# Side-chain swaps in an antibody Fv against the RegX3 response regulatory domain

The site on the response regulatory domain of RegX3, a sensory transduction protein of Mycobacterium tuberculosis, posed a mixed chemical problem. A helix displayed a nonpolar patch of proline, phenylalanine and leucine among acidic and basic side chains, so a binder had to cover the patch while accommodating the charges around it. All structures and changes in binding described here came from computation, not from experiment.

Target sequence: SVLIVEDEESLADPLAFLLRKEGFEATVVTDGPAALAEFDRAGADIVLLDLMLPGMSGTDVCKQLRARSSVPVIMVTARDSEIDKVVGLELGADDYVTKPYSARELIARIRAVL

Starting Fv: VH: QVQLQESGPGLVKPSETLSLTCTVSGFSISGGLWHWVRQAPGKGLEWLGVISLSIPGYYNTPFTSRLTISVDTSKNQFSLKLSSVTAADTAVYYCARILGGGLDHWGQGTLVTVSS VL: EIVLTQSPDFQSVTPKEKVTITCRASQSVRNHLHWYQQKPDQSPKLLIKHASTLQSGIPSRFSGSGSGTDFTLTINSLEAEDAATYYCQQGFSSQYTFGQGTKLEIK

The predicted pose of the binder on its target:
């Protein structure tokens, strides 16, 4: 199963549909607390995490996921500065993808991490 | 607020192509998932297919040979074409949006009758 | 294809009673189950998404529960305007399906 953490549902919903078409279960949450609650409730095989979340930052979500598990995390965000990418990977993310991304590319990265 | 409105002919002859357009206002069609659903008189809801800017038309399996869904971002519209219609295609046709997992906005529906 | 079977098909109900409608899936859909209300001559209206999340603007007398294959829509203290047909719908697969519907009428 794939947990998508993205506050823009207009971007997340098409991605979730495509993942389901490719045989994955996909769940969308729109903020950090919801992401942690959903992970605690049902788990996930991989987390797609936007750093630009309202309220709790994506980096804080990643830190808290690492405190709870070794679940694979791909960061997906409009942030593309070299510093943000290095910080994300140092926090334990398995990959970092900048927006805009191709859905085909993202699915390939998900499969590679799994 | 977000509104969806179906338009198109209400009467279509057998063997011809049923063509409908959904006009979206209050939200950009470049986001979200855009669906067609129909309901034959006195019957339940039947999902036909979906499109988005990033997903080409994807259809309920029995309709794959007859159904085309397309999007026109310049007009903020998406469209349905169903070829080779029969009386069994008589139904109210709805356009609808998914945002946040459910079909949260629906058009008012338009009845299309297939008759000679 | 994931088949959703609703029960009952039809129910005649008295105002202020508790009403329960069930939806059974032919295979697990986890929590990707949504409920809609359709009043006569109107478009369907989303009531509940993801099995139990009440949609904004829907009265709190509506609630949903369940996961996997067995789901329930509950109307606590039925009101006259709740006379409608209710549908469940799964979004677990990319081939969306609806239940056959449950029609509620007022006695």
């Amino acid at each position: 199963s794939v947990l998508i953490v993205e506050d823009e549902e207009s971007l997340a919903d098409p991605l979730a549909f495509l993942l389901r078409k490719e045989g994955f279960e996909a769940t969308v949450v729109t903020d950090g607390p919801a992401a942690l609650a959903e992970f605690d409730r049902a788990g996930a095989d991989i987390v797609l995490l936007d750093l630009m979340l309202p309220g709790m930052s994506g980096t804080d979500v990643c830190k808290q996921l690492r405190a709870r598990s070794s679940v694979p995390v791909i960061m997906v965000t409009a942030r593309d500065s070299e510093i943000d990418k290095v910080v994300g990977l140092e926090l334990g993310a398995d990959d970092y993808v900048t927006k805009p991304y191709s859905a085909r590319e993202l699915i390939a990265r998900i499969r590679a991490v799994l | 607020q977000v509104q969806l409105q179906e338009s198109g002919p209400g009467l279509v002859k057998p063997s011809e192509t049923l063509s409908l357009t959904c006009t979206v206002s209050g939200f950009s069609i470049s986001g979200g998932l855009w669906h067609w659903v129909r309901q034959a008189p006195g019957k339940g809801l039947e999902w036909l297919g979906v499109i988005s800017l990033s997903i080409p038309g994807y259809y309920n399996t029995p309709f794959t040979s007859r159904l085309t869904i397309s999007v026109d971002t310049s007009k903020n519209q998406f469209s349905l074409k169903l070829s080779s219609v029969t009386a069994a295609d008589t139904a109210v046709y709805y356009c609808a949006r998914i945002l946040g997992g459910g079909l949260d906005h629906w058009g008012q529906g338009t009845l299309v009758t297939v008759s000679s | 294809e994931i088949v959703l079977t609703q029960s009952p098909d039809f129910q005649s109900v008295t105002p202020k009673e508790k009403v329960t409608i069930t939806c059974r899936a032919s295979q697990s859909v986890r929590n990707h189950l949504h409920w809609y209300q359709q009043k006569p001559d109107q478009s369907p209206k989303l009531l509940i998404k993801h099995a139990s999340t009440l949609q904004s603007g829907i009265p709190s007398r509506f609630s949903g529960s369940g996961s996997g294959t067995d789901f329930t829509l509950t109307i606590n203290s039925l009101e006259a305007e709740d006379a409608a047909t209710y549908y469940c719908q799964q979004g677990f697969s990319s081939q969306y399906t609806f239940g056959q519907g449950t029609k509620l009428e007022i006695k």

Residues were numbered sequentially along each chain, with binder residues marked VH or VL. In the starting model, VH Leu33, Val50, Ile55 and Tyr58 joined VL Ser94 and Tyr96 around target Phe17. VH loops also reached target Glu9, Ser10, Asp13 and Pro14, while VL loops met target Glu25. A script chose the swaps, and each step was made on the baseline, the best design up to that point.

## Step 1: VH p.Leu99Glu / VL p.His32Tyr

Glutamate replaced VH Leu99, which lay against target Glu9 and Ser10, and tyrosine replaced VL His32, which grazed target Arg20, Glu25, Ala26 and Thr27. By the model, the variant was far less likely to bind, and it was discarded. No reliable pose emerged. Repulsion from target Glu9 was a plausible cause, although the two swaps were not separated.

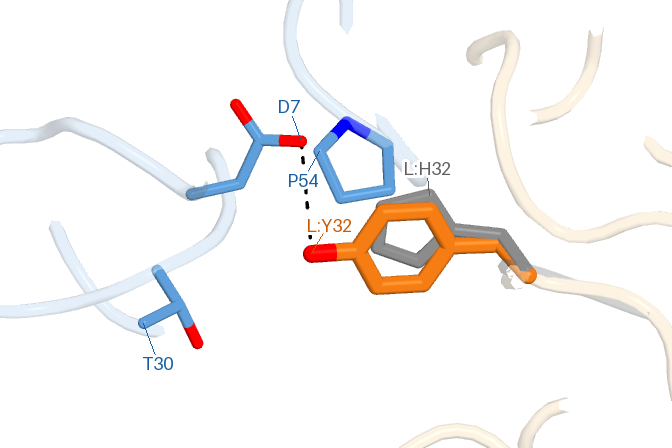
VL p.His32Tyr is shown near target Asp7, Thr30 and Pro54, with the old binder overlaid on the new pose (old side chain gray, new orange, target blue). These views use one predicted model apiece and draw its polar contacts as dashes; some don't hold up in repeat predictions, and the text doesn't count them.

## Step 2: VH p.Leu99Gln

VH Leu99, the CDR-H3 contact with target Glu9 and Ser10, was changed alone to glutamine. The model rated binding far less likely, and leucine stayed. The complex could not be placed with confidence. Since glutamine is neutral, the result suggested that leucine's nonpolar packing mattered apart from any charge effect.

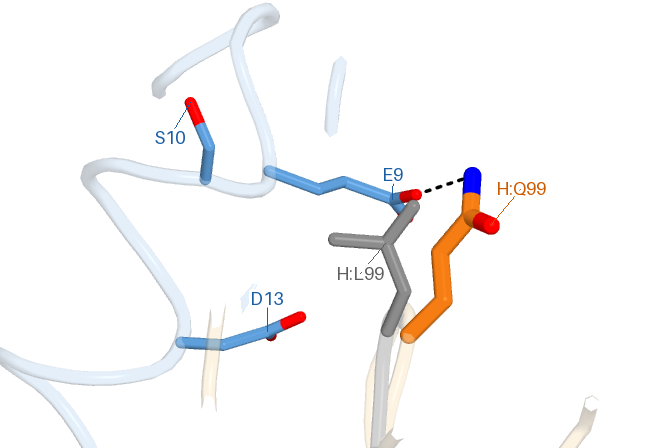
VH p.Leu99Gln is shown with target Glu9, Ser10 and Asp13.

## Step 3: VH p.Leu99Glu / VL p.Val29Ile

VH Leu99, resting on target Glu9 and Ser10, became glutamate, while VL Val29, which had no stable target contact, became isoleucine. This pair was far less likely to bind, by the model, and was dropped. It gave no dependable structure. Loss of the leucine, common to every step so far, was the simplest explanation.

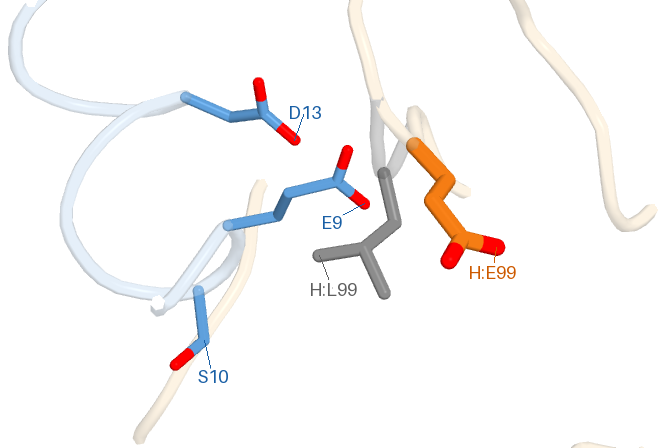
VH p.Leu99Glu appears beside target Glu9, Ser10 and Asp13.

## Step 4: VH p.Tyr58Trp / VL p.His32Tyr

Tryptophan replaced VH Tyr58, which covered target Phe17 and Lys21, and tyrosine replaced VL His32, loosely adjacent to target Arg20 and Glu25 through Thr27. Predicted binding became far less likely, so the baseline stood. The pose was uncertain. Both swaps enlarged a ring, and either could have crowded the interface.

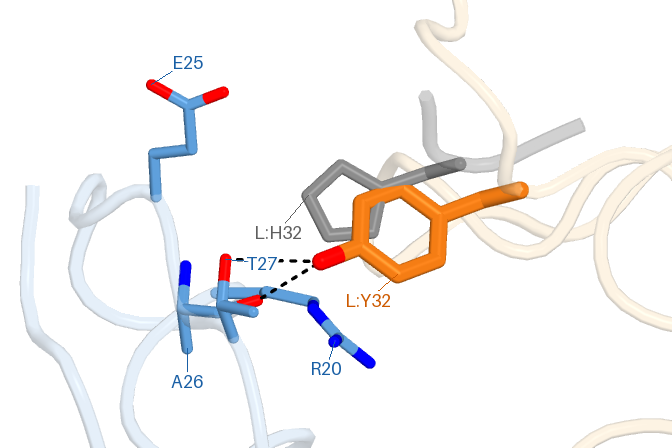
VL p.His32Tyr is drawn with target Arg20, Glu25, Ala26 and Thr27.

## Step 5: VL p.Tyr96Gln

VL Tyr96 in CDR-L3, which leaned on target Phe17, was swapped for glutamine. That alone left the Fv far less likely to bind in the model, and tyrosine was retained. No trustworthy arrangement was found. A flexible amide probably could not replace the broad aromatic surface offered to the phenylalanine.

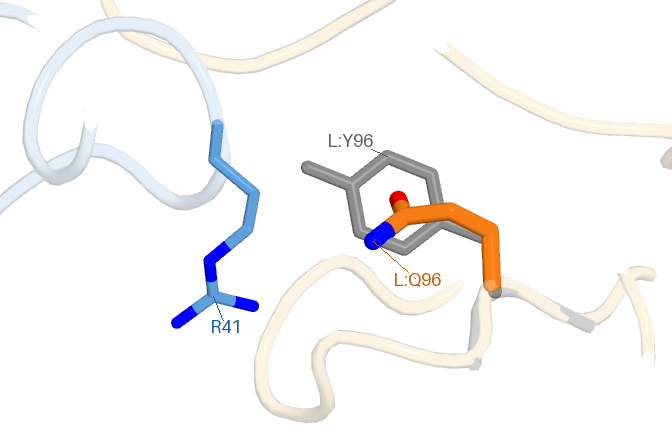
VL p.Tyr96Gln is shown near target Arg41, with the old binder superimposed on the new pose.

## Step 6: VH p.Ile98Gln / VL p.Phe92Tyr

VH Ile98, which brushed target Asp13, became glutamine, and VL Phe92, which lay against target Glu25, became tyrosine. The design was more likely to bind, by the model, and became the baseline. Both new residues kept their predecessors' contacts, which therefore did not explain the gain. Added polarity may have suited these acidic neighbours, but neither swap could be credited alone.

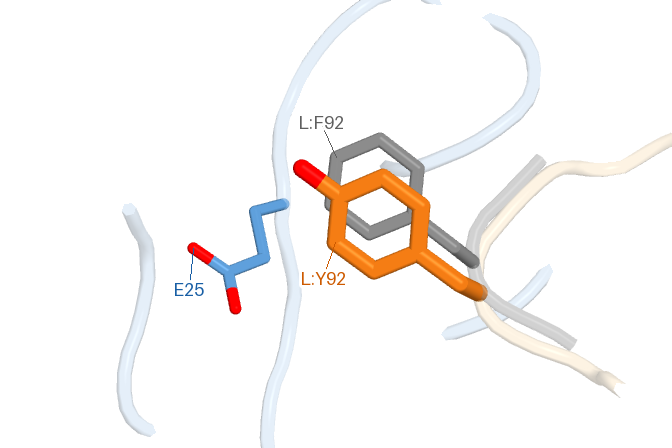
VL p.Phe92Tyr appears beside target Glu25.

## Step 7: VL p.Arg30Leu / VL p.Tyr96Ile

Leucine replaced VL Arg30, which formed a salt bridge with target Glu25 but sat near the like-charged target Arg41. Isoleucine replaced VL Tyr96 against target Phe17. The model judged this variant far less likely to bind, and it was set aside. Its geometry was unresolved. Losing the salt bridge, the aromatic ring or both probably outweighed any relief of repulsion.

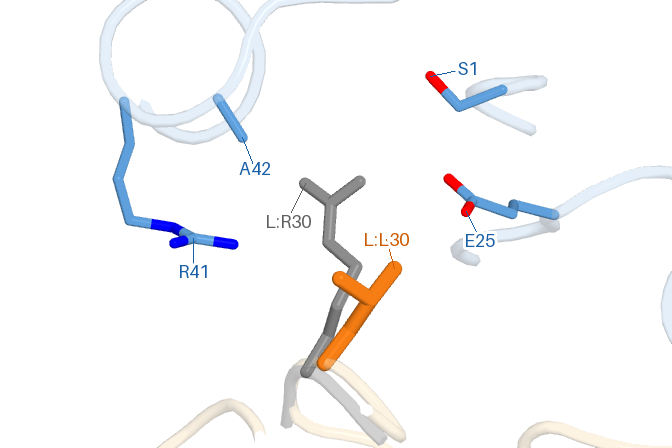
VL p.Arg30Leu is drawn with target Ser1, Glu25, Arg41 and Ala42.

## Step 8: VH p.Leu53Gly

VH Leu53 in CDR-H2, which made no consistent target contact, was reduced to glycine. Binding was predicted to be slightly more likely, and the swap was carried forward. Glycine made no consistent contact either, so any benefit was presumably indirect, perhaps through greater freedom of the loop backbone.

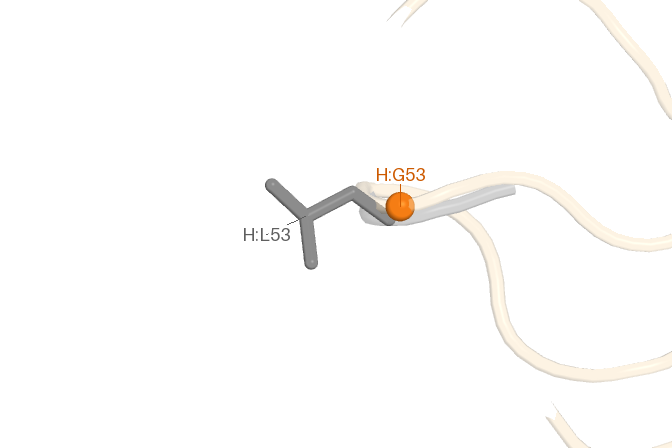
VH p.Leu53Gly is shown with no target residue close enough to draw.

## Step 9: VH p.Gly31Asp / VL p.Tyr92Met

Aspartate replaced VH Gly31, at the fringe of target Ser10, and methionine replaced VL Tyr92 against target Glu25. By the model, binding was far less likely, and neither swap was kept. No credible pose was obtained. A new negative charge near the acidic end of the target helix, or loss of the VL ring, might have been responsible.

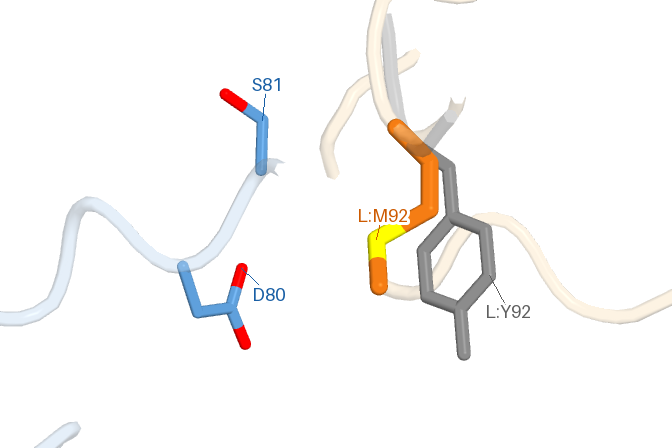
VL p.Tyr92Met appears near target Asp80 and Ser81, with the old binder overlaid on the new pose.

## Step 10: VH p.Gly32Met / VL p.Tyr96Ile

VH Gly32, whose backbone hydrogen-bonded to that of target Ser10, became methionine, and VL Tyr96, against target Phe17, became isoleucine. The resulting Fv was far less likely to bind in the model and was rejected. Its contacts could not be assigned reliably. The result fitted a need for the VL Tyr96 ring, though the methionine may also have contributed.

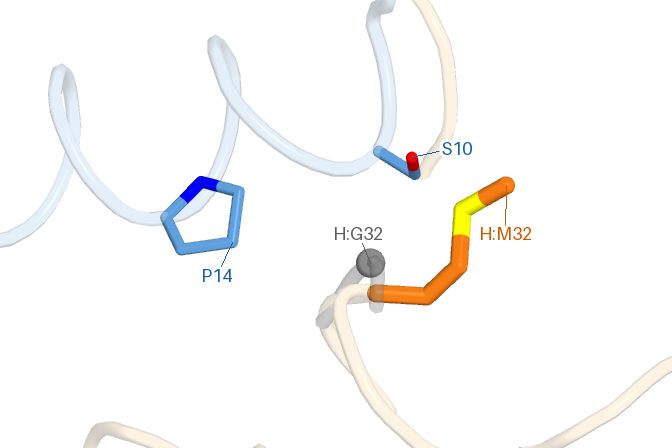
VH p.Gly32Met is shown with target Ser10 and Pro14.

## Step 11: VH p.Gln98Met / VL p.Gly91Asn

Methionine replaced VH Gln98, which skimmed target Asp13, and asparagine replaced VL Gly91, which just reached target Arg20. The modelled likelihood of binding was essentially unchanged, and the baseline was retained.

VL Asn91 formed a backbone hydrogen bond with target Arg20. VL His32 gained packing and a hydrogen bond with target Glu25, and VL Arg30 bonded to the backbone of target Ala42. These additions brought no net benefit, possibly because the VH swap offset them.

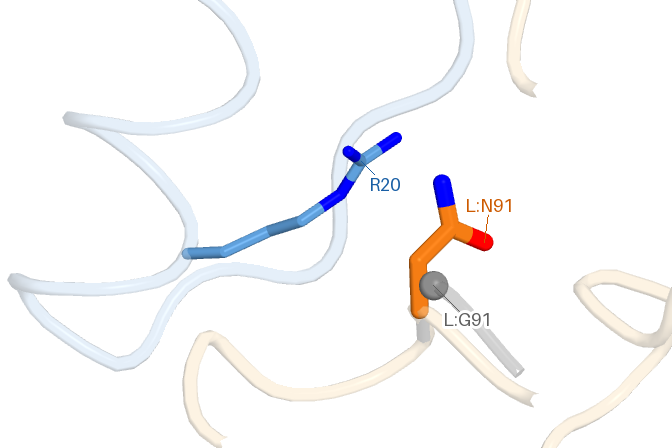
VL p.Gly91Asn appears beside target Arg20.

## Step 12: VH p.Ser52Trp / VL p.Ser94Gln

VH Ser52, by now only lightly touching target Pro14, became tryptophan, and VL Ser94, tucked against target Phe17 and Lys21, became glutamine. The model found the pair far less likely to bind, so both serines stayed. No firm pose resulted. One or both larger side chains may have lacked room beside the helix.

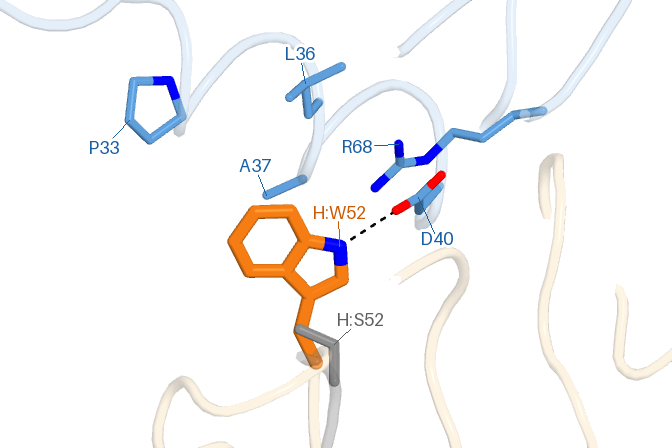
VH p.Ser52Trp is drawn near target Pro33, Leu36, Ala37, Asp40 and Arg68, with the old binder superimposed on the new pose.

## Step 13: VH p.Leu33Tyr

Tyrosine replaced VH Leu33 in CDR-H1, which spanned target Asp13, Pro14 and Phe17. Binding became far less likely, by the model, and the swap was abandoned. The binder's placement was unreliable. A longer, rigid ring probably fitted poorly where the leucine had nestled against the helix.

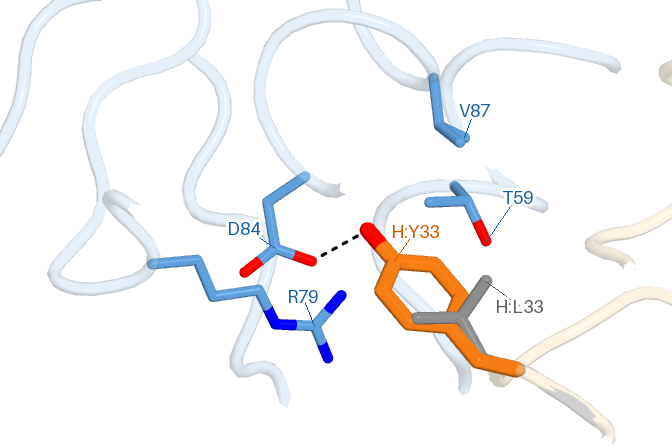
VH p.Leu33Tyr is shown near target Thr59, Arg79, Asp84 and Val87, with the old binder overlaid on the new pose.

## Step 14: VH p.Leu33Arg

The same VH Leu33, against target Asp13, Pro14 and Phe17, was changed to arginine. The model made this variant far less likely to bind, leaving the baseline intact. No convincing complex formed, despite the possibility of pairing with target Asp13. Together, the two swaps here suggested a need for a compact nonpolar side chain.

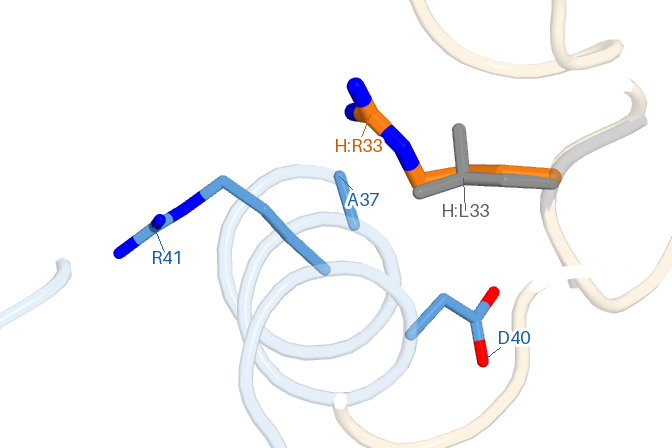
VH p.Leu33Arg appears near target Ala37, Asp40 and Arg41, with the old binder aligned to the new pose.

## Step 15: VL p.Gly91Asn / VL p.Ser93Thr

In CDR-L3, VL Gly91, marginally in contact with target Arg20, became asparagine, and VL Ser93, without a steady target partner, became threonine. By the model, this design was more likely to bind, and it became the baseline.

VL Asn91 again made a backbone hydrogen bond with target Arg20, which VL Thr93 now grazed. VL His32 packed against and hydrogen-bonded to target Glu25, and the VH Gly101 backbone bonded to target Asp13. The asparagine may have helped organize the polar contacts, but its neutral showing in step 11 implied that the threonine, the retained VH Gln98 or both also mattered.

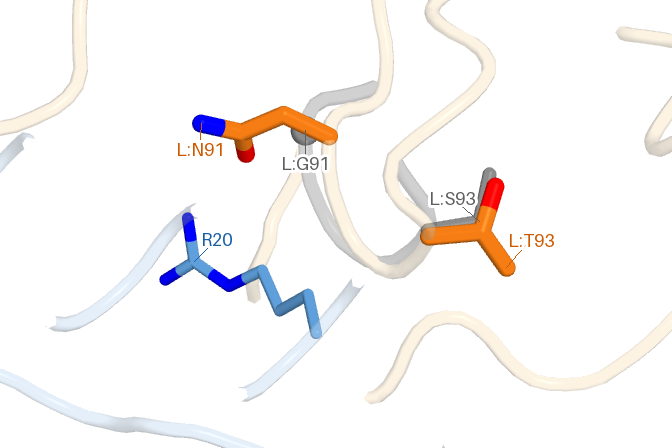
VL p.Gly91Asn / VL p.Ser93Thr is shown with target Arg20.

## Step 16: VL p.Val29Ile

VL Val29 in CDR-L1, which lacked a stable target contact, was changed alone to isoleucine. The variant was about as likely to bind as the baseline, by the model, and was not adopted.

Isoleucine likewise found no stable partner. VL Arg30 gained hydrogen bonds to target Ser1 and the target Ala42 backbone, and VL Asn31 settled against target Arg41, but VH Gly101 lost its bond to target Asp13. This tolerance further implicated the VH swap in step 3.

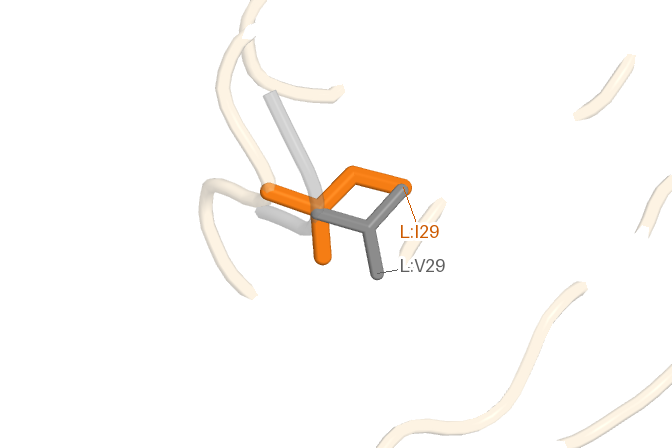
VL p.Val29Ile is shown with no target residue near enough to include.

## Step 17: VL p.Asn31Ser / VL p.Gln55Glu

Serine replaced VL Asn31, which brushed target Arg41, and glutamate replaced VL Gln55, a CDR-L2 residue with no regular target contact. The predicted chance of binding hardly moved, and the baseline stood. Contacts at both positions were unchanged, though VL Arg30 gained a hydrogen bond to the target Ala42 backbone. Both positions appeared peripheral.

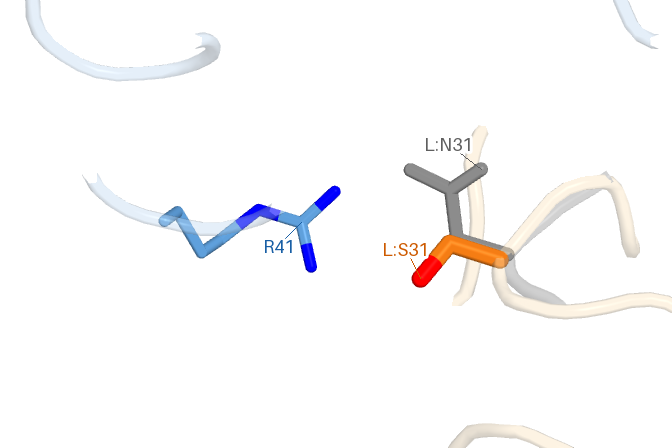
VL p.Asn31Ser appears beside target Arg41.

## Step 18: VH p.Gly32Met / VL p.Asn31Trp

VH Gly32, the backbone partner of target Ser10, became methionine, and VL Asn31, at the edge of target Arg41, became tryptophan. The model rated the design less likely to bind, and it was dropped.

The methionine packed against target Ser10 without the backbone bond, and the tryptophan lay on target Arg41. VL Arg30 gained a salt bridge with target Glu38, VL His32 left target Glu25 for a hydrogen bond to target Arg20, and VH Leu33 lost its packing on target Phe17. The added bulk seemed to trade central contacts for peripheral ones.

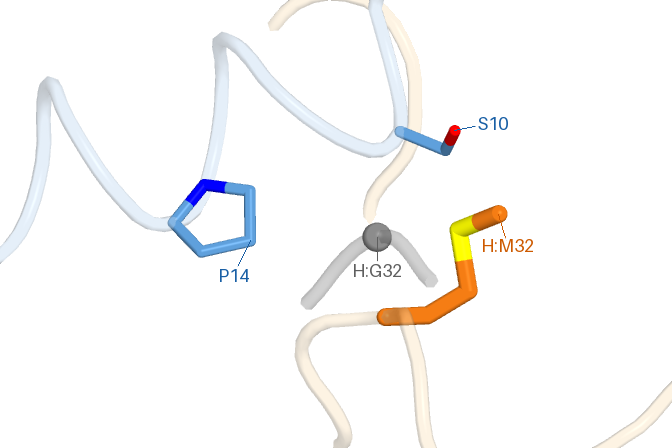
VH p.Gly32Met is drawn with target Ser10 and Pro14.

## Step 19: VL p.Asn91Tyr / VL p.Tyr92Met

Tyrosine replaced VL Asn91, which had a backbone hydrogen bond with target Arg20, and methionine replaced VL Tyr92 against target Glu25. Binding was less likely, by the model, and the baseline was kept.

The new residues packed against the same partners, but that hydrogen bond disappeared. VL His32 lost its hold on target Glu25, as did VH Ile55 on target Leu18. New hydrogen bonds from VL Ser94 to the backbones of target Phe17 and Lys21 apparently did not compensate.

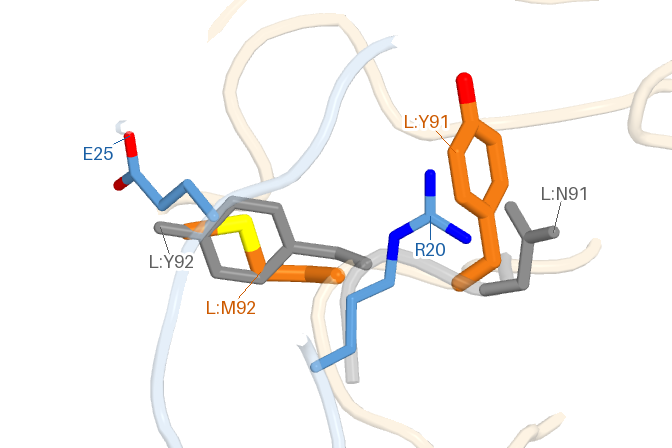
VL p.Asn91Tyr / VL p.Tyr92Met is shown with target Arg20 and Glu25.

## The resulting design

The best design came from step 15 and carried VH p.Leu53Gly / VH p.Ile98Gln / VL p.Gly91Asn / VL p.Phe92Tyr / VL p.Ser93Thr. By the model, it was far more likely to bind than the starting Fv, and its interface was predicted with moderate confidence.

Final Fv: VH: QVQLQESGPGLVKPSETLSLTCTVSGFSISGGLWHWVRQAPGKGLEWLGVISGSIPGYYNTPFTSRLTISVDTSKNQFSLKLSSVTAADTAVYYCARQLGGGLDHWGQGTLVTVSS VL: EIVLTQSPDFQSVTPKEKVTITCRASQSVRNHLHWYQQKPDQSPKLLIKHASTLQSGIPSRFSGSGSGTDFTLTINSLEAEDAATYYCQQNYTSQYTFGQGTKLEIK

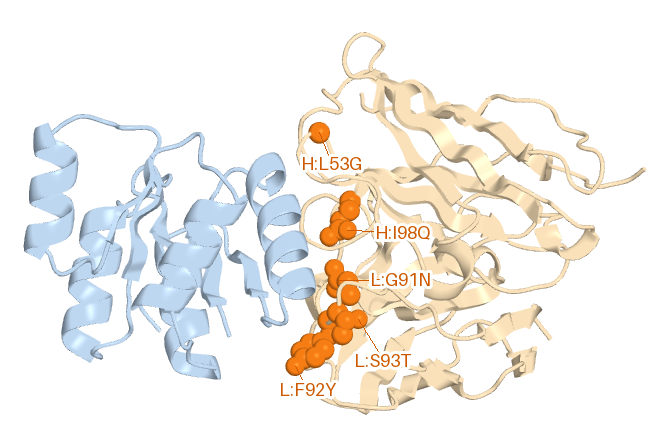
The whole final complex is shown with the target pale blue, the binder pale orange and side chains that differ from the start as orange spheres.

## What the predictions favored

The predictions favored a close-fitting nonpolar core around target Pro14 and Phe17. Single swaps supported leucine at VH 33, an aromatic tyrosine at VL 96, and leucine at VH 99 against target Glu9 and Ser10. VH Val50 and Ile55 lined the core but went untested, while the case for VH Tyr58 and for small residues at VH 32, VH 52 and VL 94 rested on paired swaps.

Around that core, the model preferred polar partners for the target's charges. The backbones of VH Gly100 and Gly101 met target Asp13, VL Asn91 with Thr93 met target Arg20, and VL Arg30, His32 and Tyr92 surrounded target Glu25. The predictions argued against polar or charged replacements for the contacting leucines, loss of the VL Tyr96 ring, and extra bulk against the helix. Additional contacts at the periphery were not enough on their own to make predicted binding more likely.